# Editing a minibinder against a Moraxella VRR-NUC domain protein

The target is a VRR-NUC domain-containing protein from Moraxella, shown here as a sequence that may cover just one domain. The binder meets it at a site formed by two helices, a strand and nearby loops.

Target sequence: MKHQEDSEQMAIIKWAKWQKHGDGKLSDYLHHSPNGGKRHIATAKRFKAMGTLAGFPDLFLFIPKGGYHGLFVELKVKGGRTNDNQKTMIERLIKQGYMAVVCFGADDAIQAIKNYIGMGA

Starting binder, 91 residues: MAKEILALIKAGKSLDEILALFKKDKGSFAKLLIEAMELLKKEKGSKESVADFVKKKESKEAMILNALFTRLAIESDDKEEKESYRKFLYQ

A model of the two together, with the target as the first chain:
């Protein structure tokens, strides 16, 4: 059971719900990809057949800033390592004009989101 | 030259624009990027290693420098250079 990573992710979403963006909240533009959860082998095979990509980042902020199409965040807890699938995906995203970062814990991710939003139009 | 890279980032120049200015010598550009990271680290008053500083994304400039270094790793033709750049990024 990986309560620590889930708790960090929930903290990011709670913070985002208090941040104004346009007529709504930042959380309206911050999507969690559920491909980081533990799955039964049969369910994992089905998701892969449906196009789920290994190493896809945990969070996607679909707000363009600073000439980037959006921000992807790969969330890690204490001492977490970035595997080859995750590195490949980050590289693809950056080449396609997205910002993509690895963050260690909720505070790191929140700071990265704040800095990304500060990149101007 | 490292100050110039930071100035271009702060002026909002794209990754492609910055890469085009320095692409002729990728080894020298890698050194300039590390120097720019050191300058930014000093500017922000950080006592961390340069690698740890840019990993924390403590400023938009650090995030952009990290992305520039990632683009350098993607575009490197030399296998040993590419692996050393990836090691710096993900150590």
């Amino acid at each position: 059971m990986k309560h620590q990573e889930d708790s960090e992710q929930m903290a990011i979403i709670k913070w985002a719900k208090w941040q104004k963006h346009g007529d709504g909240k930042l959380s309206d533009y911050l999507h969690h990809s559920p491909n980081g959860g533990k799955r039964h082998i049969a369910t994992a095979k089905r998701f892969k057949a449906m196009g789920t990509l290994a190493g896809f980042p945990d969070l996607f902020l679909f707000i363009p800033k600073g000439g980037y199409h959006g921000l992807f965040v790969e969330l890690k807890v204490k001492g977490g390592r970035t595997n080859d699938n995750q590195k490949t995906m980050i590289e693809r995203l950056i080449k396609q004009g997205y910002m993509a970062v690895v963050c260690f814990g909720a505070d790191d991710a929140i700071q990265a989101i704040k800095n990304y939003i500060g990149m101007g139009a | 030259m490292a100050k110039e890279i930071l100035a271009l980032i702060k002026a909002g120049k794209s990754l492609d624009e910055i890469l085009a200015l320095f692409k002729k010598d990728k080894g020298s550009f890698a050194k300039l990027l590390i120097e720019a990271m050191e300058l930014l680290k000093k500017e922000k008053g950080s006592k961390e290693s340069v690698a740890d500083f840019v990993k924390k994304k403590e400023s938009k400039e650090a995030m952009i420098l990290n992305a520039l270094f990632t683009r350098l790793a993607i575009e490197s033709d030399d296998k040993e250079e590419k692996e050393s750049y990836r090691k710096f990024l993900y150590q």

All structures and outcomes here are computed predictions, untested by experiment. Each mutant carries one binder edit and is compared with the parent sequence, meaning the best design up to that point.

## p.Ile64Phe

Is p.Ile64Phe worth pursuing for binding?

No, it is predicted to bind far worse. Ile64, in the binder's fifth helix, rests against target Met119. With phenylalanine there, no reliable binding arrangement emerges. The ring is also hydrophobic, but its shape may not suit the space.

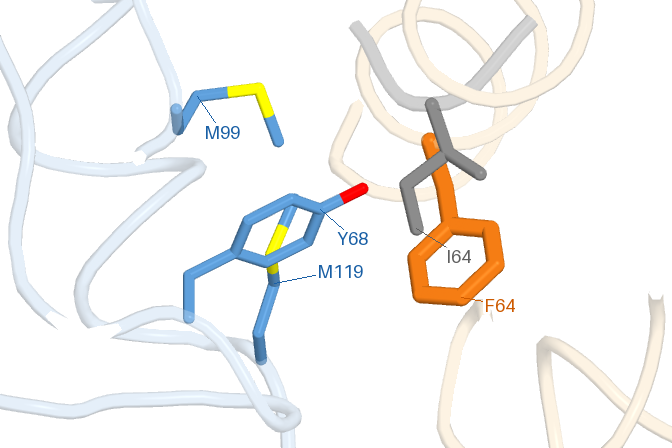
p.Ile64Phe beside target Tyr68, Met99 and Met119, with the old side chain gray, the new one orange and target residues blue. These views use one predicted model apiece and draw its polar contacts as dashes; the discussion ignores those that don't recur across predictions.

## p.Ala67Arg

Should I worry that p.Ala67Arg might wreck binding?

Yes, binding is predicted to worsen. Ala67, in the fifth helix, touches target Met99. With arginine, the binder shifts, and residue 67 instead meets target Asp108, Gln111 and Asn115. It forms a salt bridge with Asp108, as does binder Lys57, while binder Ile74 leaves target Lys95. The long side chain probably cannot fit the original arrangement.

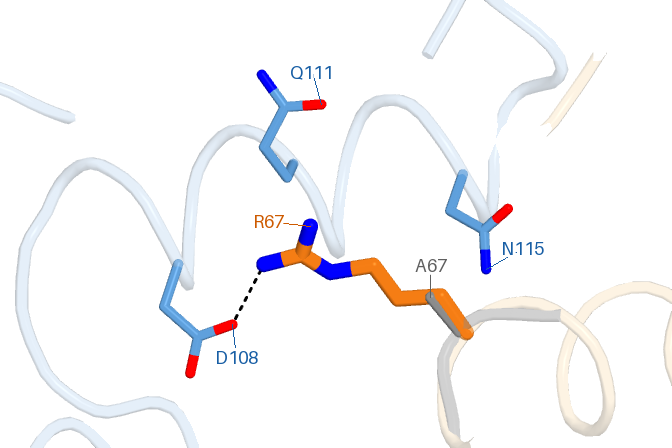
p.Ala67Arg with target Asp108, Gln111 and Asn115, the old binder overlaid on the new pose.

## p.Lys60Asp

Would p.Lys60Asp likely compromise the binder's hold on the target?

Yes, the predicted hold weakens. Lys60, in the fifth helix, hydrogen-bonds to the backbone of target Gly118 and lies against Met119. Aspartate keeps only the Met119 contact. It is short and cannot donate a side-chain hydrogen bond, which may explain the loss.

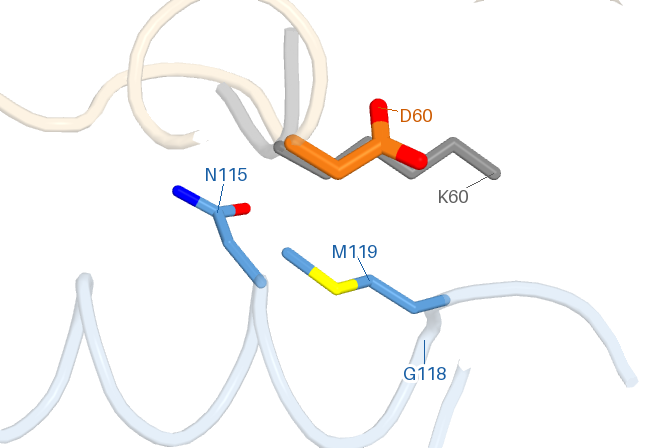
p.Lys60Asp near target Asn115, Gly118 and Met119.

## p.Met63Arg

Could p.Met63Arg give the binder a tighter hold?

No, a much looser hold is predicted. Met63, in the fifth helix, nestles among target Met99, Ala112, Asn115 and Met119. The mutant has no dependable modelled placement, plausibly because a charge is costly to bury in this largely nonpolar patch.

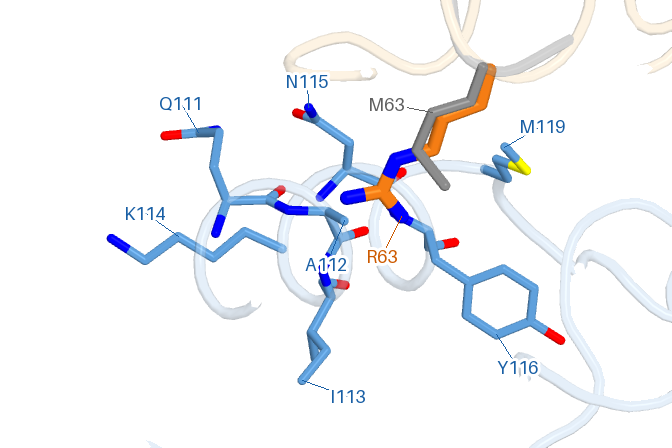
p.Met63Arg overlaid on the parent's pose, with target residues Gln111 through Tyr116 and Met119.

## p.Lys60Gln

Is p.Lys60Gln a promising edit for binding?

Yes, it is predicted to bind better. Glutamine preserves lysine's contacts with target Gly118 and Met119, and adds packing against Asn115 and a hydrogen bond to that residue's backbone. Binder Met63 lets go of target Asn115 and Met119. Unlike aspartate, the longer, neutral amide can donate hydrogen bonds, which seems to suit this helix end. This mutant becomes the parent sequence.

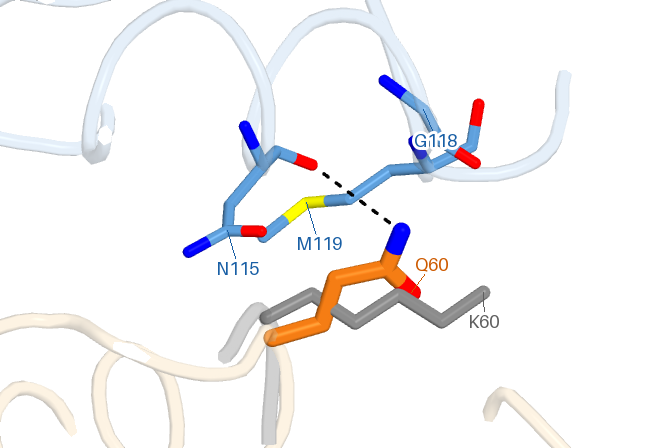
p.Lys60Gln beside target Asn115, Gly118 and Met119.

## p.Lys82Glu

Is there reason to fear that p.Lys82Glu harms binding?

Yes, weaker binding is predicted. Lys82, in the binder's sixth helix, only grazes target Glu91, and glutamate makes no lasting contact. Charges act at a distance, so even a marginal residue may turn attraction into repulsion.

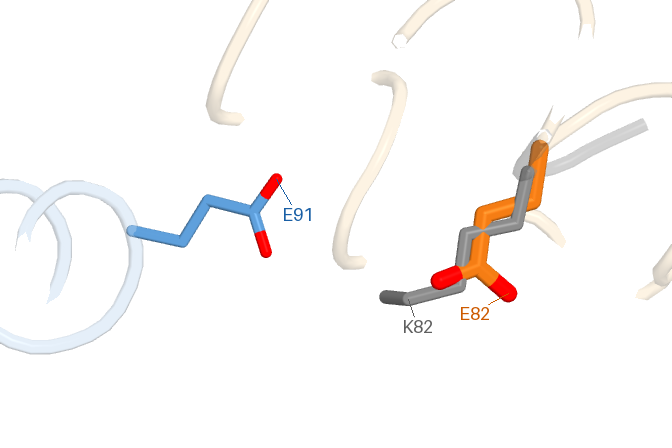
p.Lys82Glu near target Glu91.

## p.Ile64Arg

Is p.Ile64Arg likely to undermine the binder's hold?

Yes, severely, according to the prediction. Arginine retains isoleucine's contact with target Met119 and hydrogen-bonds to the backbone of target Gly66. Binder Met63 regains target Asn115 and Met119, but binder Gln60 loses its hydrogen bond to Asn115. Together with the phenylalanine mutant, this suggests that position 64 prefers a compact hydrophobic side chain.

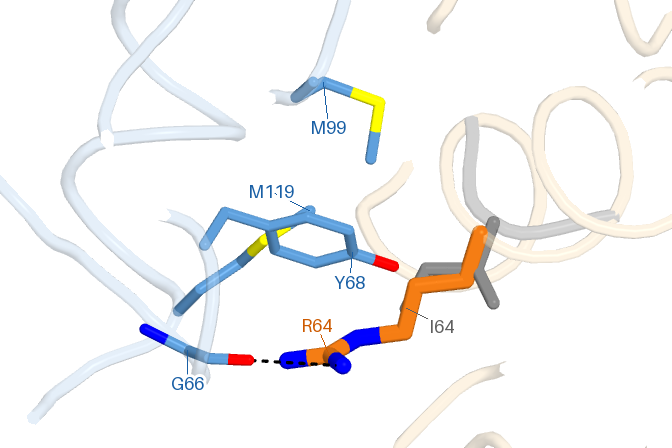
p.Ile64Arg with target Gly66, Tyr68, Met99 and Met119.

## p.Met63Leu

Might p.Met63Leu tighten the binder's grip?

No, the predicted grip is far looser. Methionine here touches target Met99 and Ala112, whereas leucine trades Ala112 for Asn115, Tyr116 and Met119. Binder Gln60 loses its hydrogen bond to target Asn115, and binder Ala67 loses a contact it has in the parent with target Ile94. Being nonpolar is apparently not enough, and methionine's flexible, unbranched shape may matter too.

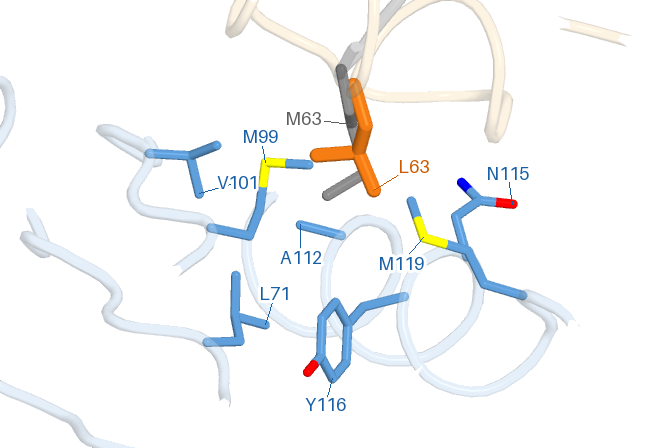
p.Met63Leu among target Leu71, Met99, Val101, Ala112, Asn115, Tyr116 and Met119.

## p.Glu48Lys

Does p.Glu48Lys merit pursuing for binding?

Not for binding, which is predicted to stay about the same. Neither side chain at this binder loop position makes steady contact with the target, probably explaining why reversing the charge matters little. Binder Met63 picks up target Asn115, but the parent sequence stands.

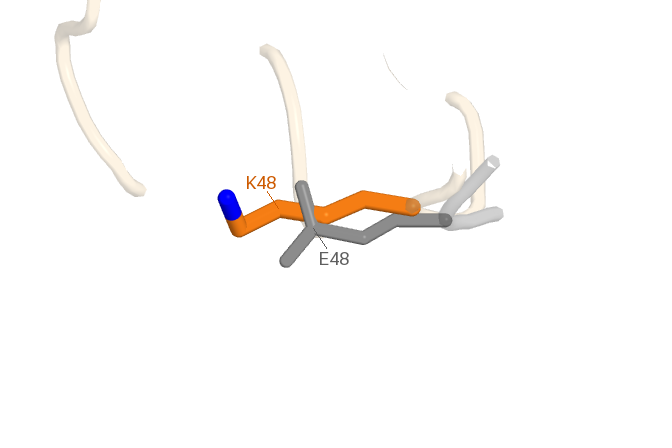
p.Glu48Lys, with no target residue close enough to draw.

## p.Ala67Phe

Should I be concerned that p.Ala67Phe could spoil binding?

Yes, binding is expected to decline. Phenylalanine keeps alanine's contacts with target Ile94 and Met99 and adds Tyr68. Elsewhere, binder Thr70 leaves target Glu91, while binder Tyr90 gives up target Thr82 to touch and hydrogen-bond with Glu91. As with arginine, extra bulk here seems to disturb how the binder sits.

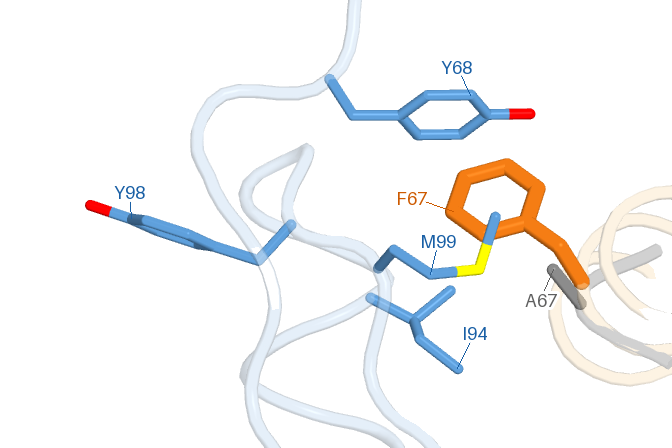
p.Ala67Phe beside target Tyr68, Ile94, Tyr98 and Met99.

## p.Tyr90Met

Would p.Tyr90Met put the binder's hold at risk?

Yes, the modelled hold is much weaker. Tyr90, in the binder's sixth helix, lies against target Thr82 and Lys87. Methionine touches target Lys87, Ile90 and Glu91, and its backbone hydrogen-bonds to Thr82, while binder Ala67 loses target Ile94. The new contacts apparently cannot replace a broad, rigid ring.

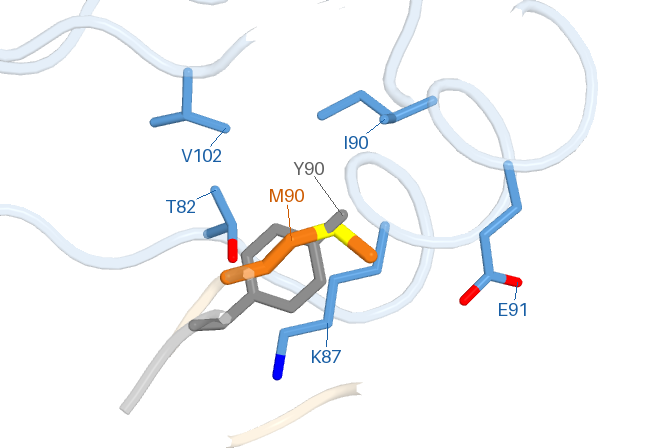
p.Tyr90Met with target Thr82, Lys87, Ile90, Glu91 and Val102.

## p.Ala67Asn

Could p.Ala67Asn strengthen the hold on the target?

Yes, a tighter hold is predicted. Asparagine keeps alanine's contact with target Ile94, drops Met99 and hydrogen-bonds to the backbone of Ala100 in the strand. Binder Lys57 gains target Gln111, and binder Met63 gains Asn115. A small amide can probably satisfy the strand backbone without the crowding of arginine or phenylalanine. The edit joins p.Lys60Gln in the parent sequence.

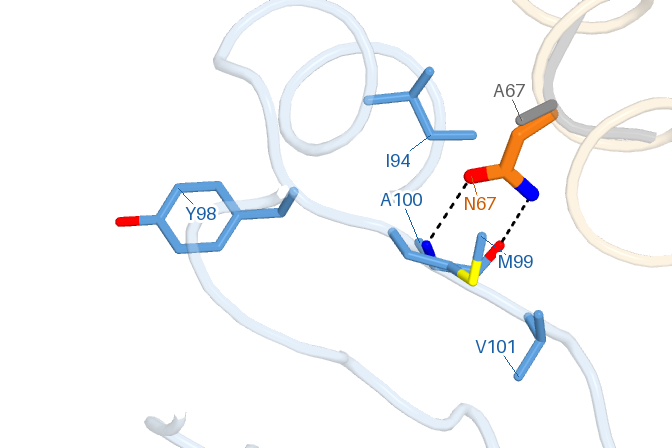
p.Ala67Asn beside target Ile94, Tyr98, Met99, Ala100 and Val101.

## p.Arg86Glu

Is p.Arg86Glu worth taking further?

No, predicted binding is far worse. Arg86, in the binder's sixth helix, forms a salt bridge with target Glu91. Glutamate replaces that pairing with neighboring negative charges, which likely repel. Binder Lys57 also loses target Gln111.

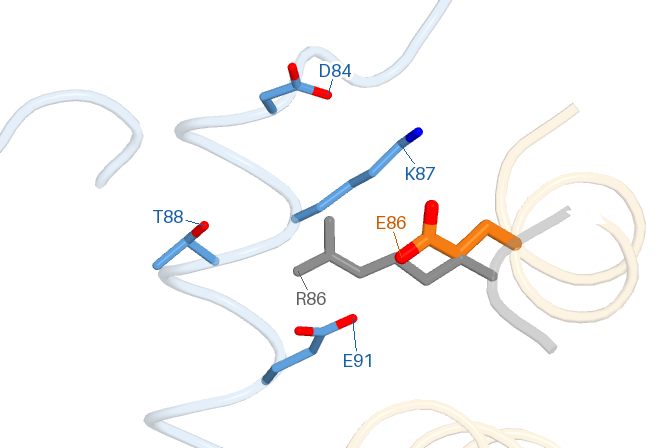
p.Arg86Glu near target Asp84, Lys87, Thr88 and Glu91.

## p.Ile74Val

Need I worry about p.Ile74Val damaging binding?

No, it is predicted to enhance it. At this fifth-helix position, valine touches target Glu91 and Lys95 just as isoleucine does. The gain lies nearby, where binder Lys82 now forms a salt bridge with Glu91. Trimming one carbon may let the surfaces settle closer. The parent sequence takes on this edit too.

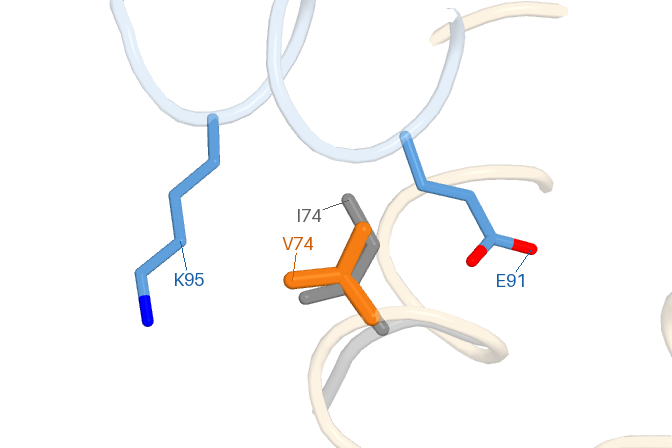
p.Ile74Val beside target Glu91 and Lys95.

## p.Arg86Glu in the Val74 parent

With Val74 in place, would p.Arg86Glu compromise the hold?

Yes, a large loss is again predicted. In this parent, Arg86 pairs with target Glu91, touches Lys87 and hydrogen-bonds to Thr88. Glutamate forfeits all of this and sits near Glu91's like charge. Binder Lys82 loses its salt bridge, while binder Val74 and Lys57 lose target Lys95 and Gln111, respectively. The second positive residue apparently cannot compensate.

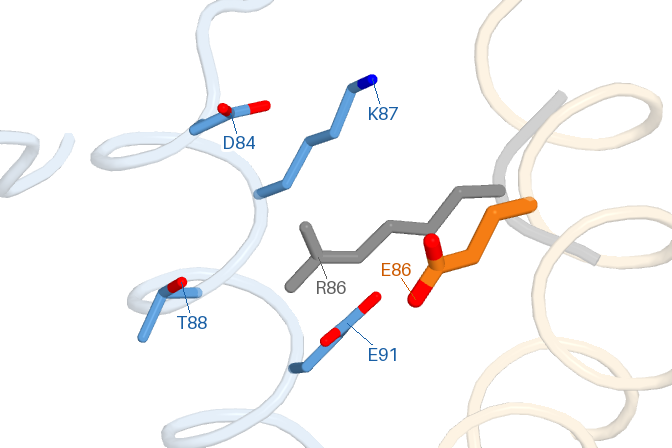
p.Arg86Glu in the Val74 parent, with target Asp84, Lys87, Thr88 and Glu91.

## p.Tyr90His

Can p.Tyr90His give the binder a firmer grip?

No, the computed grip is much looser. Histidine keeps tyrosine's contact with target Lys87 but not Thr82. Binder Asn67 gains target Met99, yet binder Lys82 loses its salt bridge and binder Arg86 loses target Lys87 and Thr88. The smaller, more polar ring may be too little to steady the sixth helix.

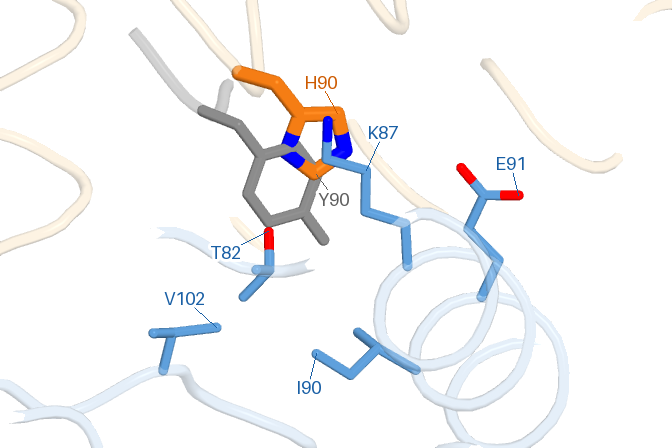
p.Tyr90His with target Thr82, Lys87, Ile90, Glu91 and Val102.

## p.Lys57Tyr

Is p.Lys57Tyr a useful edit for binding?

No, it is predicted to bind far worse. From a binder loop, Lys57 stretches across target Val101, Cys103, Gln111 and Ala112 and forms a salt bridge with Asp108. Tyrosine packs along the strand from Val101 to Cys103 and preserves the hydrogen bonds to Val102's backbone and to Asn115. It loses Asp108, Gln111 and Ala112, however, suggesting that lysine's flexibility and charge both matter.

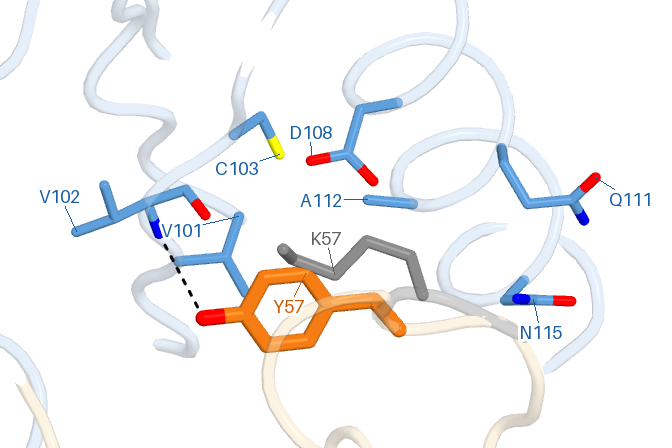
p.Lys57Tyr among target Val101, Val102, Cys103, Asp108, Gln111, Ala112 and Asn115.

## p.Tyr90Ala

Am I right to worry about p.Tyr90Ala?

Yes, binding is predicted to worsen sharply. Alanine holds neither target Thr82 nor Lys87. Binder Asn67 gains target Met99 but loses its hydrogen bond to Ala100, binder Lys57 leaves target Cys103, and binder Thr70 leaves target Glu91. Tyrosine thus seems to brace the wider interface.

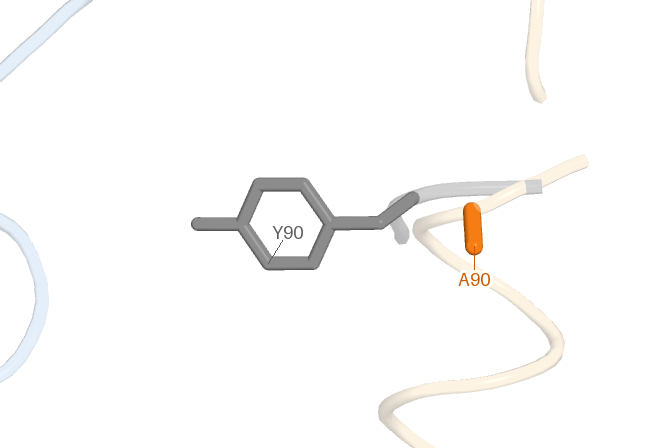
p.Tyr90Ala, with the old binder overlaid on the new pose and no target residue near enough to draw.

## p.Asn66Ser

Would p.Asn66Ser be likely to loosen the hold?

Unlikely, as the predicted hold stays about the same. Although position 66 lies in the binder's fifth helix, neither asparagine nor serine steadily engages the target. Neighboring Asn67 gains target Met99 without clear benefit, and the parent sequence is kept.

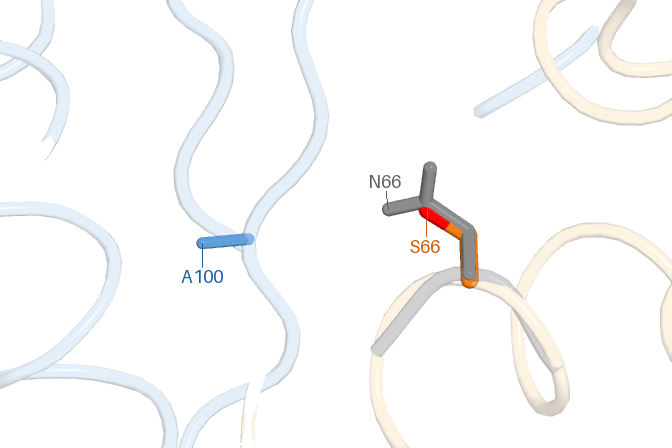
p.Asn66Ser near target Ala100.

## What does this target want from a binder?

The best design carries p.Lys60Gln + p.Ala67Asn + p.Ile74Val. It is predicted to bind far better than the starting binder, with a confidently modelled interface.

Final binder: MAKEILALIKAGKSLDEILALFKKDKGSFAKLLIEAMELLKKEKGSKESVADFVKKKESQEAMILNNLFTRLAVESDDKEEKESYRKFLYQ

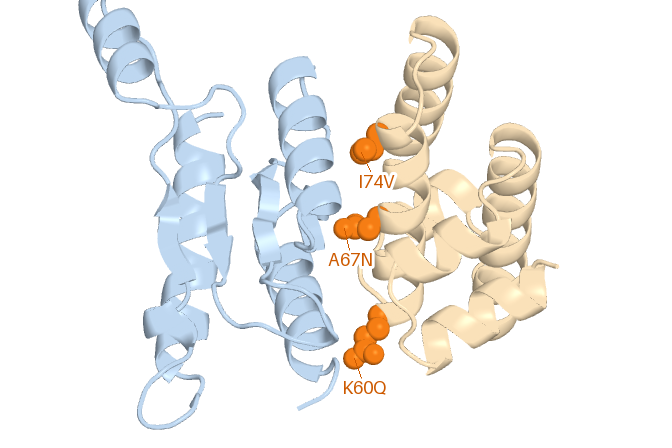
The final complex, with the target pale blue, the binder pale orange and side chains that differ from the start as orange spheres.

At the target's strand and later helix, the predictions favor lysine at binder position 57, reaching Asp108, and flexible methionine at 63, against Met99 and Ala112. They favor compact isoleucine at 64, against target Met119. Amides suit the accessible target backbone, with Gln60 bonding to Asn115 and Gly118, and Asn67 to Ala100.

Around target Glu91, they favor positive side chains at binder positions 82 and 86, valine over isoleucine at 74, and tyrosine at 90 to span target Thr82 and Lys87. Binder Thr70 and Arg71 also touch target Ile94, though neither is tested.

The predictions argue against acidic residues at binder positions 60, 82 and 86, bulk at 64 and 67, and the replacements tried for Lys57, Met63 and Tyr90. Positions 48 and 66 tolerate their edits. New contacts alone are a poor guide, since several mutants gain some while disturbing others and are predicted to bind worse.